The binder covers a mostly helical surface on the IS4 transposase of Acholeplasma laidlawii, where leucines, isoleucines and aromatic rings lie among polar side chains. Two binder helices face it.

Target sequence: MFMNEDRLKDEFILSTLNDFVPEEHLVRNITKWVDFSFIYDLTKPYYSDKGRPAIDPLVLFKIPIIKSLFGISSIQRTCEEIHVNVAYRWFINLPFSEKIPDHSTYSKNYTQRFYQTDIYHQIFTNVLNQIIKLLCY

Starting binder sequence: EEEEEEEEEEEEEEEVEEVLEGGGSTEEIISDLKRLILRRGDRVFRRRERSGDGDDEEIRRETSSLIELKERYLRLLQ

Modelled complex:
Amino acid sequence: MFMNEDRLKDEFILSTLNDFVPEEHLVRNITKWVDFSFIYDLTKPYYSDKGRPAIDPLVLFKIPIIKSLFGISSIQRTCEEIHVNVAYRWFINLPFSEKIPDHSTYSKNYTQRFYQTDIYHQIFTNVLNQIIKLLCY
Amino acid sequence: EEEEEEEEEEEEEEEVEEVLEGGGSTEEIISDLKRLILRRGDRVFRRRERSGDGDDEEIRRETSSLIELKERYLRLLQ
Repeated sequence: MFMNEDRLKDEFILSTLNDFVPEEHLVRNITKWVDFSFIYDLTKPYYSDKGRPAIDPLVLFKIPIIKSLFGISSIQRTCEEIHVNVAYRWFINLPFSEKIPDHSTYSKNYTQRFYQTDIYHQIFTNVLNQIIKLLCY
Repeated sequence: EEEEEEEEEEEEEEEVEEVLEGGGSTEEIISDLKRLILRRGDRVFRRRERSGDGDDEEIRRETSSLIELKERYLRLLQ
């Protein structure tokens, strides 16, 4: 069946994020190799029980992982790409109904708690070690 | 699918050489290494899932290469 380039921009699609992300997509493979739940343990001391978290720590740290994984030039550009990319939304568990935090909100949340720390490098090193452990066994 | 993986492997090896021999800043090298390490892991994992244990020598070689990239990355962080 041949598709016409003049397809309607207002096409209605009844589907889920999971349906749009191919089984062999890089984000699915990384999700198989890496248990990201360690991020909660690592970041927990930086949050108080009295305040509400502005951004889920998984979202906060998966954004820079996407930036690194796909070679995107900046955090701001990465947020723009996540907004329109179903695979990235799937990876960070962001439903179509929600907006990605804008760059200033992201930067404020990161700088307020983490900028002076080496936490992102600790997180990426943990991800790396999980991958190597799986390959060696 | 094997031809696609061989082309991917050749492109990746050329890119690794370019990053390591390039004159980029330390931050640029670190950023490129993170990407290359994740791509190498993905390719090795896909190969292992497809062949099971059938291609142990190639998997061992690729894993050793991945460990070397990890060590380079960690040295740059110091």

All structures and binding effects here are model predictions, not experimental findings. Every edit is in the binder, and each mutant is built from and compared with the reference, the best design so far.

## Position 73

What does Y73W do in the second helix? It is predicted to destabilize the complex and is dropped. Tyr73 rests against the target's Phe124 and Leu128. Tryptophan may be too bulky there, but the mutant cannot be placed reliably, so its contacts are unknown.

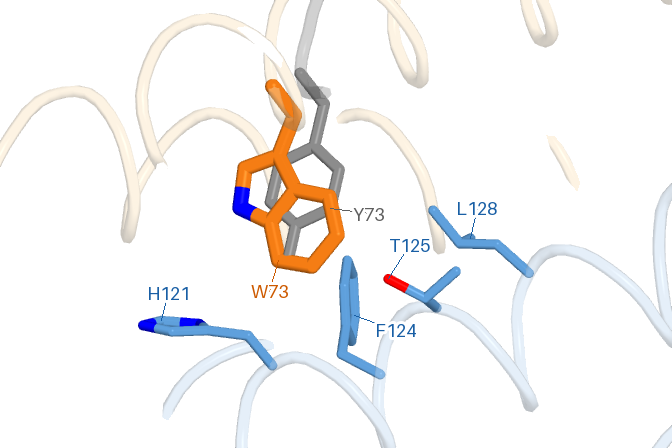
Y73W near target His121, Phe124, Thr125 and Leu128, with the old side chain gray, the new one orange and target residues blue. Throughout, dashed lines are the polar contacts of just the one model drawn; the text counts only contacts that most of the models share.

## Positions 38, 48 and 63

How do L38M, R48A and T63I fare together? Destabilization is predicted, and the reference stays. Leu38 packs against target Leu69 and Phe124, Arg48 hydrogen-bonds to the target backbone at Leu134 and Leu135, and Thr63 only grazes the surface. Alanine cannot make arginine's bonds, though the uncertain pose leaves the cause open.

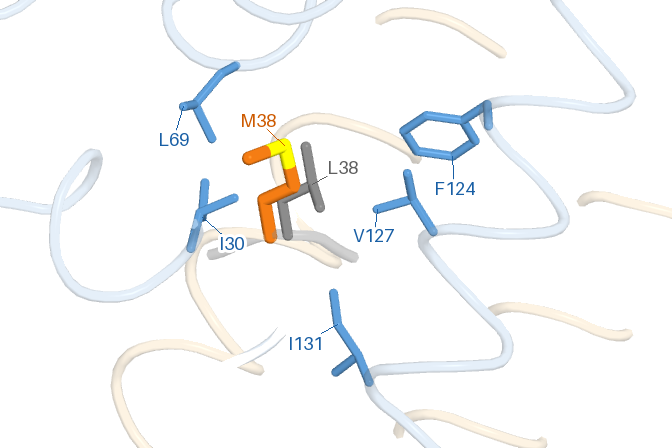
L38M near target Leu69 and Phe124, overlaid on the earlier pose.

## Positions 34, 37 and 42

What about three aromatics in the first helix, K34Y, I37W and D42F? They are predicted to destabilize the complex and are discarded. Lys34 touches target Phe124, Ile37 touches target Leu128, and Asp42 hydrogen-bonds to target Asn29, which phenylalanine cannot do. No dependable pose emerges, and no single edit can be blamed.

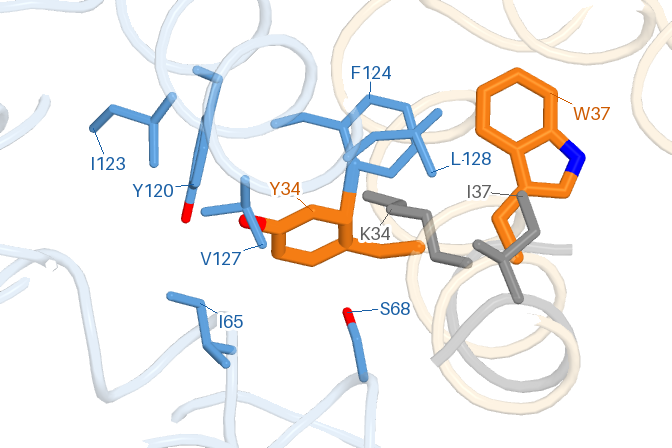
K34Y and I37W near target Tyr120, Phe124 and Leu128.

## Positions 37, 45 and 73

What follows from I37E, F45R and Y73F? The prediction is a less stable complex of uncertain geometry, so none is kept. Ile37 and Phe45 lie against target Leu128 and Trp33, respectively, and charges may suit those nonpolar contacts poorly. The effect of removing Tyr73's hydroxyl cannot be separated out.

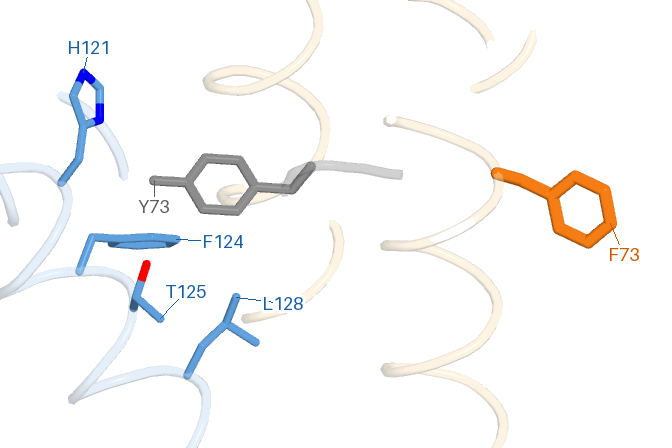
Y73F near target Phe124 and Leu128, overlaid on the earlier pose.

## Position 48

Can glutamine stand in for arginine, as R48Q? The edit is predicted to destabilize the complex and is rejected. Shorter and uncharged, glutamine may miss the target backbone that Arg48 reaches from the first helix, although no trustworthy pose confirms this.

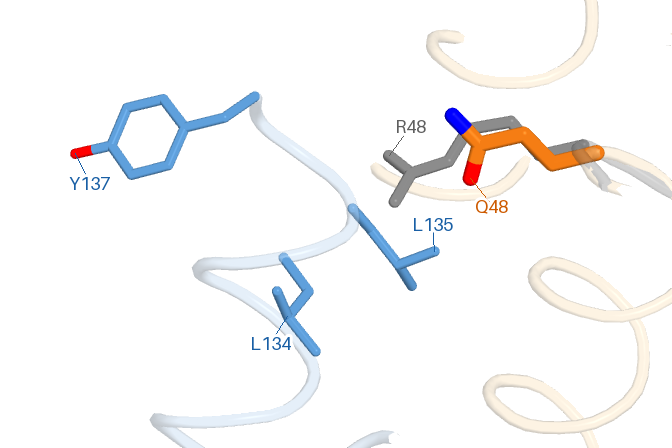
R48Q near target Leu134 and Leu135, overlaid on the earlier pose.

## Positions 48, 70 and 77

What happens with R48A, K70F and L77Q? This mutant is also predicted to destabilize the complex and is set aside. In the second helix, Lys70 hydrogen-bonds to target Asn129 and Leu77 leans on target His121. Two hydrogen-bonding side chains go at once, a possible cause, but the new contacts are unresolved.

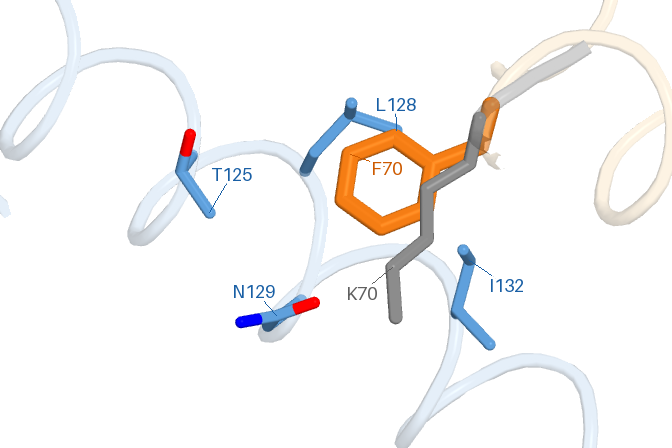
K70F near target Leu128, Asn129 and Ile132, overlaid on the earlier pose.

## Position 48 again

Does the nonpolar R48I behave differently? It too is predicted to destabilize the complex, and Arg48 remains. The pose is unclear. Isoleucine could in principle pack against target Leu135, so the result suggests that arginine's reach and hydrogen bonds matter.

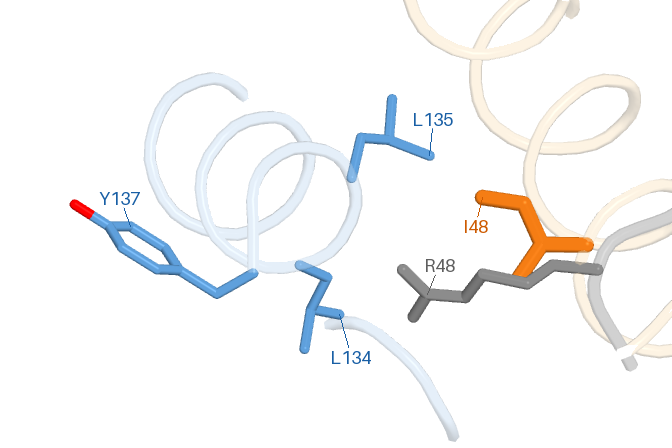
R48I near target Leu134, Leu135 and Tyr137.

## Position 46

What does R46Y change at the interface's edge? A destabilized complex is predicted, so the edit goes no further. Arg46, in the first helix, only brushes target Asn29, and tyrosine's placement is uncertain. The contacts do not explain this outcome.

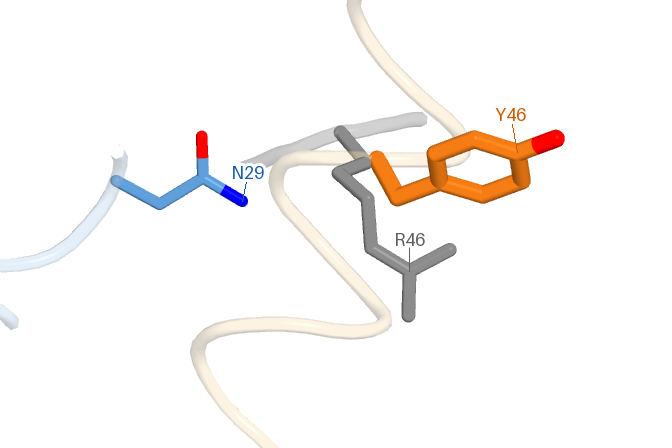
R46Y near target Asn29.

## Position 70

How does K70I fare alone? It is predicted to destabilize the complex, and lysine stays. Lys70 lays its carbon chain against target Leu128 and Ile132 while its amine bonds to target Asn129. Isoleucine offers only the nonpolar part, a plausible explanation in the absence of a reliable pose.

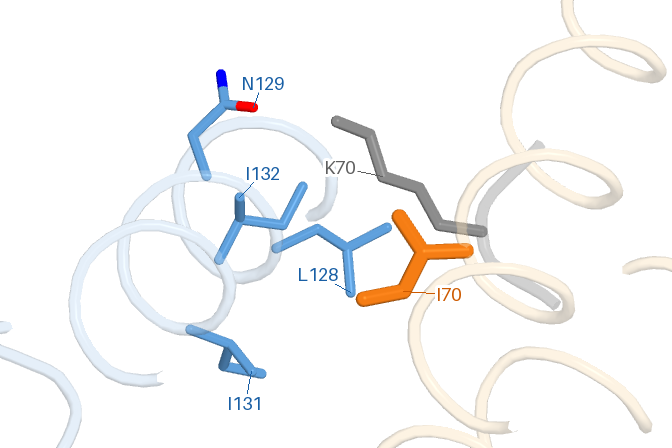
K70I near target Leu128, Asn129 and Ile132.

## Position 41

What is the effect of G41P? Predicted destabilization rules it out. Gly41 makes glancing contact with target Trp33, Ile131 and Leu135. Proline lacks a backbone amide hydrogen and may kink the first helix, though the mutant's arrangement is unresolved.

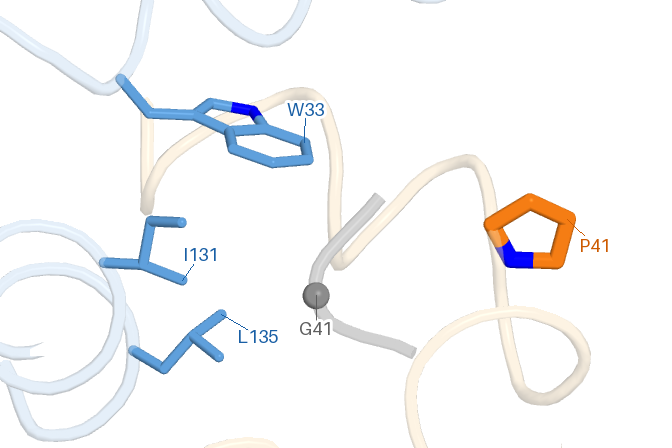
G41P near target Trp33, Ile131 and Leu135, overlaid on the earlier pose.

## Positions 34, 35 and 73

What comes of K34R, R35K and Y73M? Together they are predicted to destabilize the complex, leaving the reference unchanged. The first two preserve positive charge beside target Phe124 and Leu69, while the third removes a ring beside target Leu128. Without a credible pose, their effects cannot be untangled.

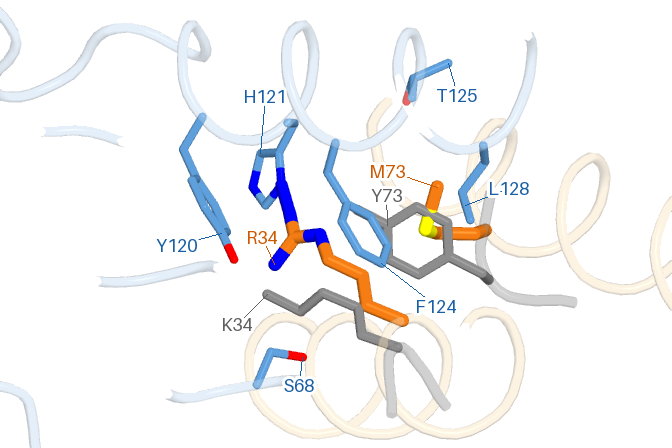
K34R and Y73M near target Tyr120, Phe124 and Leu128.

## Positions 42, 49 and 73

And D42F with E49D and Y73T? The complex is predicted to be destabilized, and all three are dropped. Glu49 scarcely meets target Lys32, so losing Asp42's hydrogen bond or Tyr73's ring seems a likelier cause. The mutant's own contacts are unknown.

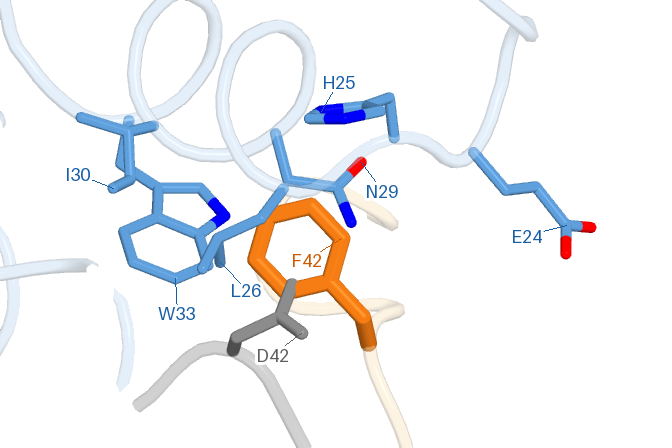
D42F near target Leu26, Asn29 and Trp33, overlaid on the earlier pose.

## Positions 38, 48 and 66

How do L38Y, R48Q and L66Y combine? They are predicted to destabilize the complex and are not retained. Larger rings replace leucines that contact target Leu69, Phe124 and Ile132, and no clear pose results. R48Q is unfavorable alone, so this says little about either tyrosine.

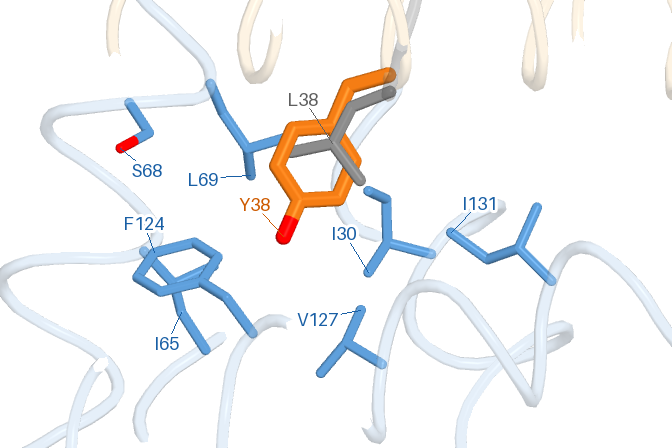
L38Y near target Ile30, Leu69 and Phe124.

## Position 34

What does K34F do alone? It is predicted to stabilize the complex greatly and becomes the reference. Lys34 packs only against target Phe124, whereas Phe34 reaches target Ile65, Tyr120, Ile123, Phe124 and Val127. An uncharged ring probably fills this hydrophobic patch better.

Binder Ile30 also gains contact with target Tyr120, His121 and Phe124, while binder Leu38, Asp42 and Lys70 each give up some packing. The earlier K34Y came with two other edits, so it does not show how tyrosine alone would fare.

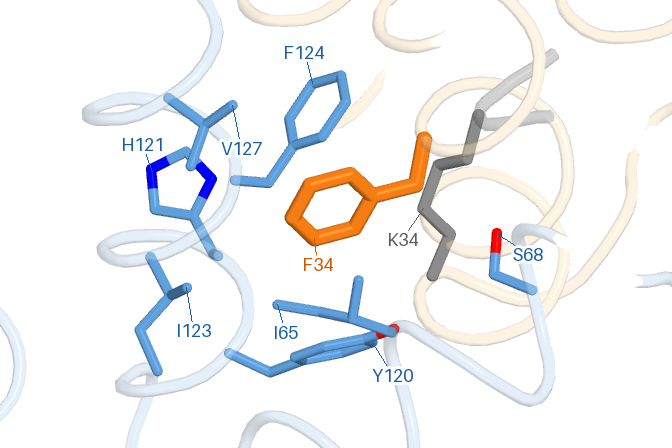
K34F near target Ile65, Tyr120, Ile123, Phe124 and Val127.

## Positions 30, 38 and 42

What do I30H, L38I and D42N add in the first helix? The trio is predicted to stabilize the complex further, and all three carry forward. Ile38 keeps leucine's contacts with target Ile30 and Leu69 and adds target Leu128 and Ile131. Asn42 preserves the hydrogen bond to target Asn29 and regains target Trp33. His30, by contrast, gives up isoleucine's packing and merely grazes target His121.

The binder shifts, with Phe34 leaving target Tyr120 and meeting target Ser68 and Leu69. Broader packing at 38 and 42 may outweigh the loss at 30, but no edit is tested alone.

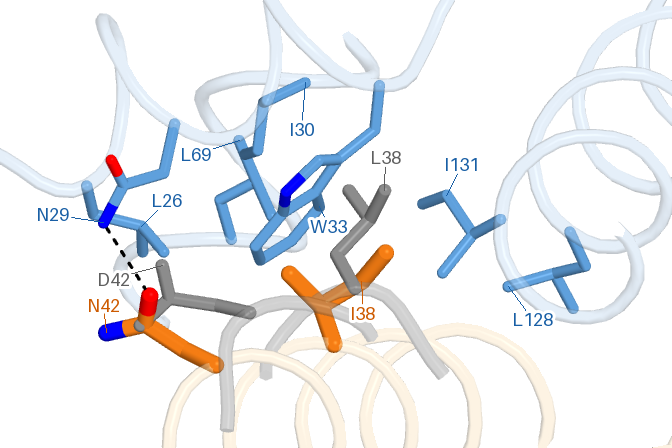
L38I and D42N near target Asn29, Trp33, Leu69, Leu128 and Ile131.

## Positions 31, 41 and 73

What happens with the larger side chains of S31H, G41I and Y73W? They are predicted to destabilize the complex severely, and the reference stands. Yet each gains contacts: His31 adds a hydrogen bond to target Tyr120, Ile41 packs against target Trp33 and Ile131, and Trp73 adds target Phe124 and Thr125.

Meanwhile the binder moves, and its Arg35 and Arg39 lose hydrogen bonds to the target backbone at Ser68 and Leu69. The added bulk may force a poorer overall fit, though the edits' shares are unknown.

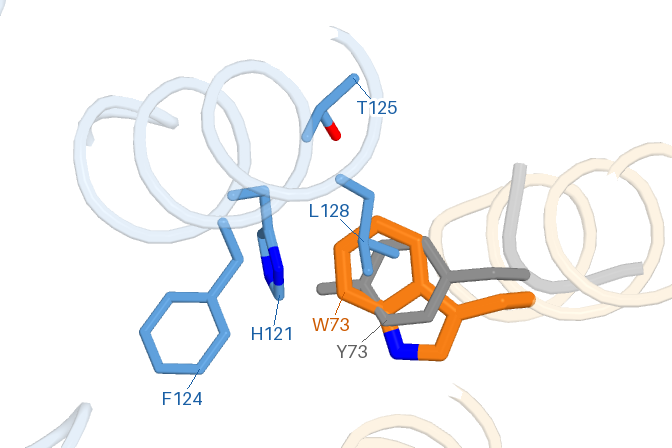
Y73W near target His121, Phe124, Thr125 and Leu128.

## Position 37

How is the polar I37Q received? Destabilization is predicted, so Ile37 stays. Glutamine still touches target Leu128, but its amide probably suits that greasy neighbor less well. The binder also shifts, losing the same two arginine hydrogen bonds.

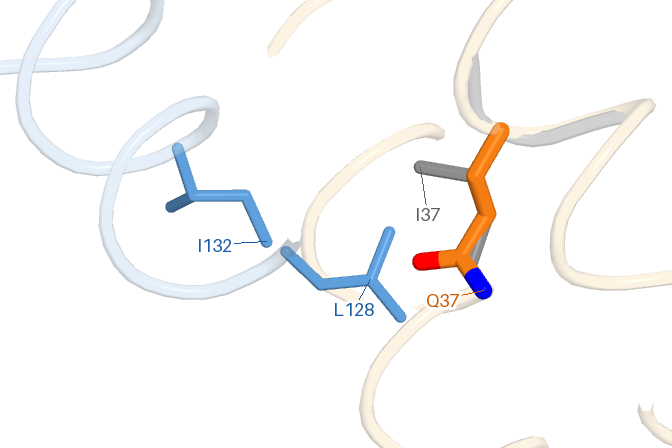
I37Q near target Leu128 and Ile132.

## Position 44

Does the extra carbon of V44I matter? Predicted stability is essentially unchanged, and the reference keeps valine. Either first-helix side chain only skims target Leu135. The Arg35 and Arg39 hydrogen bonds disappear here too, so their loss alone is unlikely to explain the preceding two outcomes.

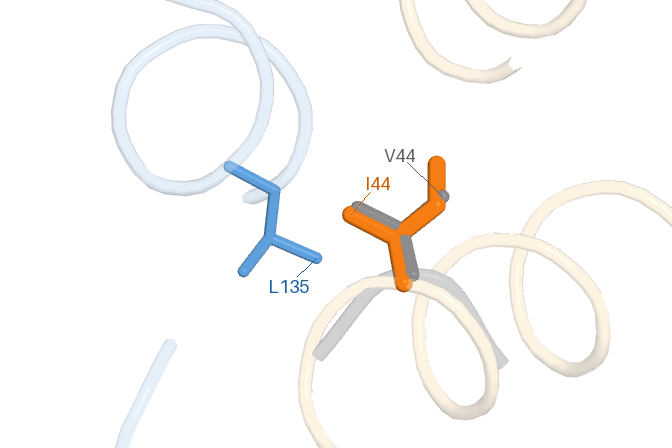
V44I near target Leu135.

## The resulting binder

The best design carries I30H, K34F, L38I and D42N. It is predicted to form a far more stable complex than the starting binder, with a confidently modelled interface.

Final binder sequence: EEEEEEEEEEEEEEEVEEVLEGGGSTEEIHSDLFRLIIRRGNRVFRRRERSGDGDDEEIRRETSSLIELKERYLRLLQ

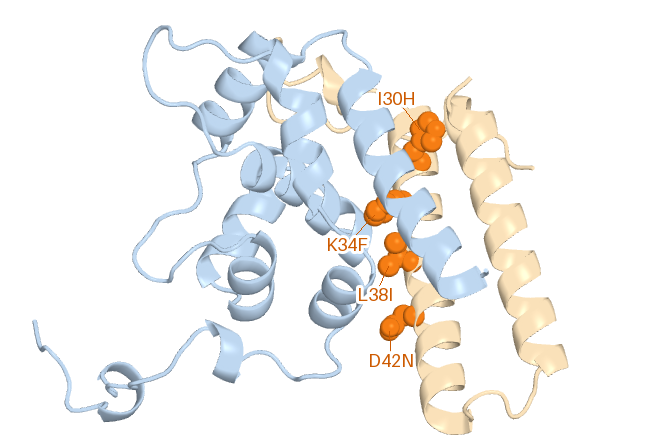
The whole final complex, with the target pale blue, the binder pale orange and side chains that differ from the start as orange spheres.

## What this target wants

The predictions favor a hydrophobic center on the binder's first helix. Phenylalanine at 34, against target Leu69, Phe124, Val127 and Leu128, has the clearest support. Beside it, they favor nonpolar Ile37 and, as part of a group of edits, Ile38. Binder Phe45 covers target Trp33, while Tyr73, Leu74 and Leu77 extend the interface along the second helix.

Around that center, the predictions favor hydrogen-bonding side chains on the binder: Asn42 for target Asn29, Arg48 for the target backbone at Leu135, and Lys70 for target Asn129. Binder Ser31, Arg35 and Arg39 add bonds around target Ser68 and Leu69, though their importance is less certain.

They disfavor glutamine at binder position 37, proline at 41, tyrosine at 46, glutamine or isoleucine at 48, isoleucine at 70 and tryptophan at 73. They also argue against enlarging 31, 41 and 73 together, where extra contacts come with a much less stable predicted complex.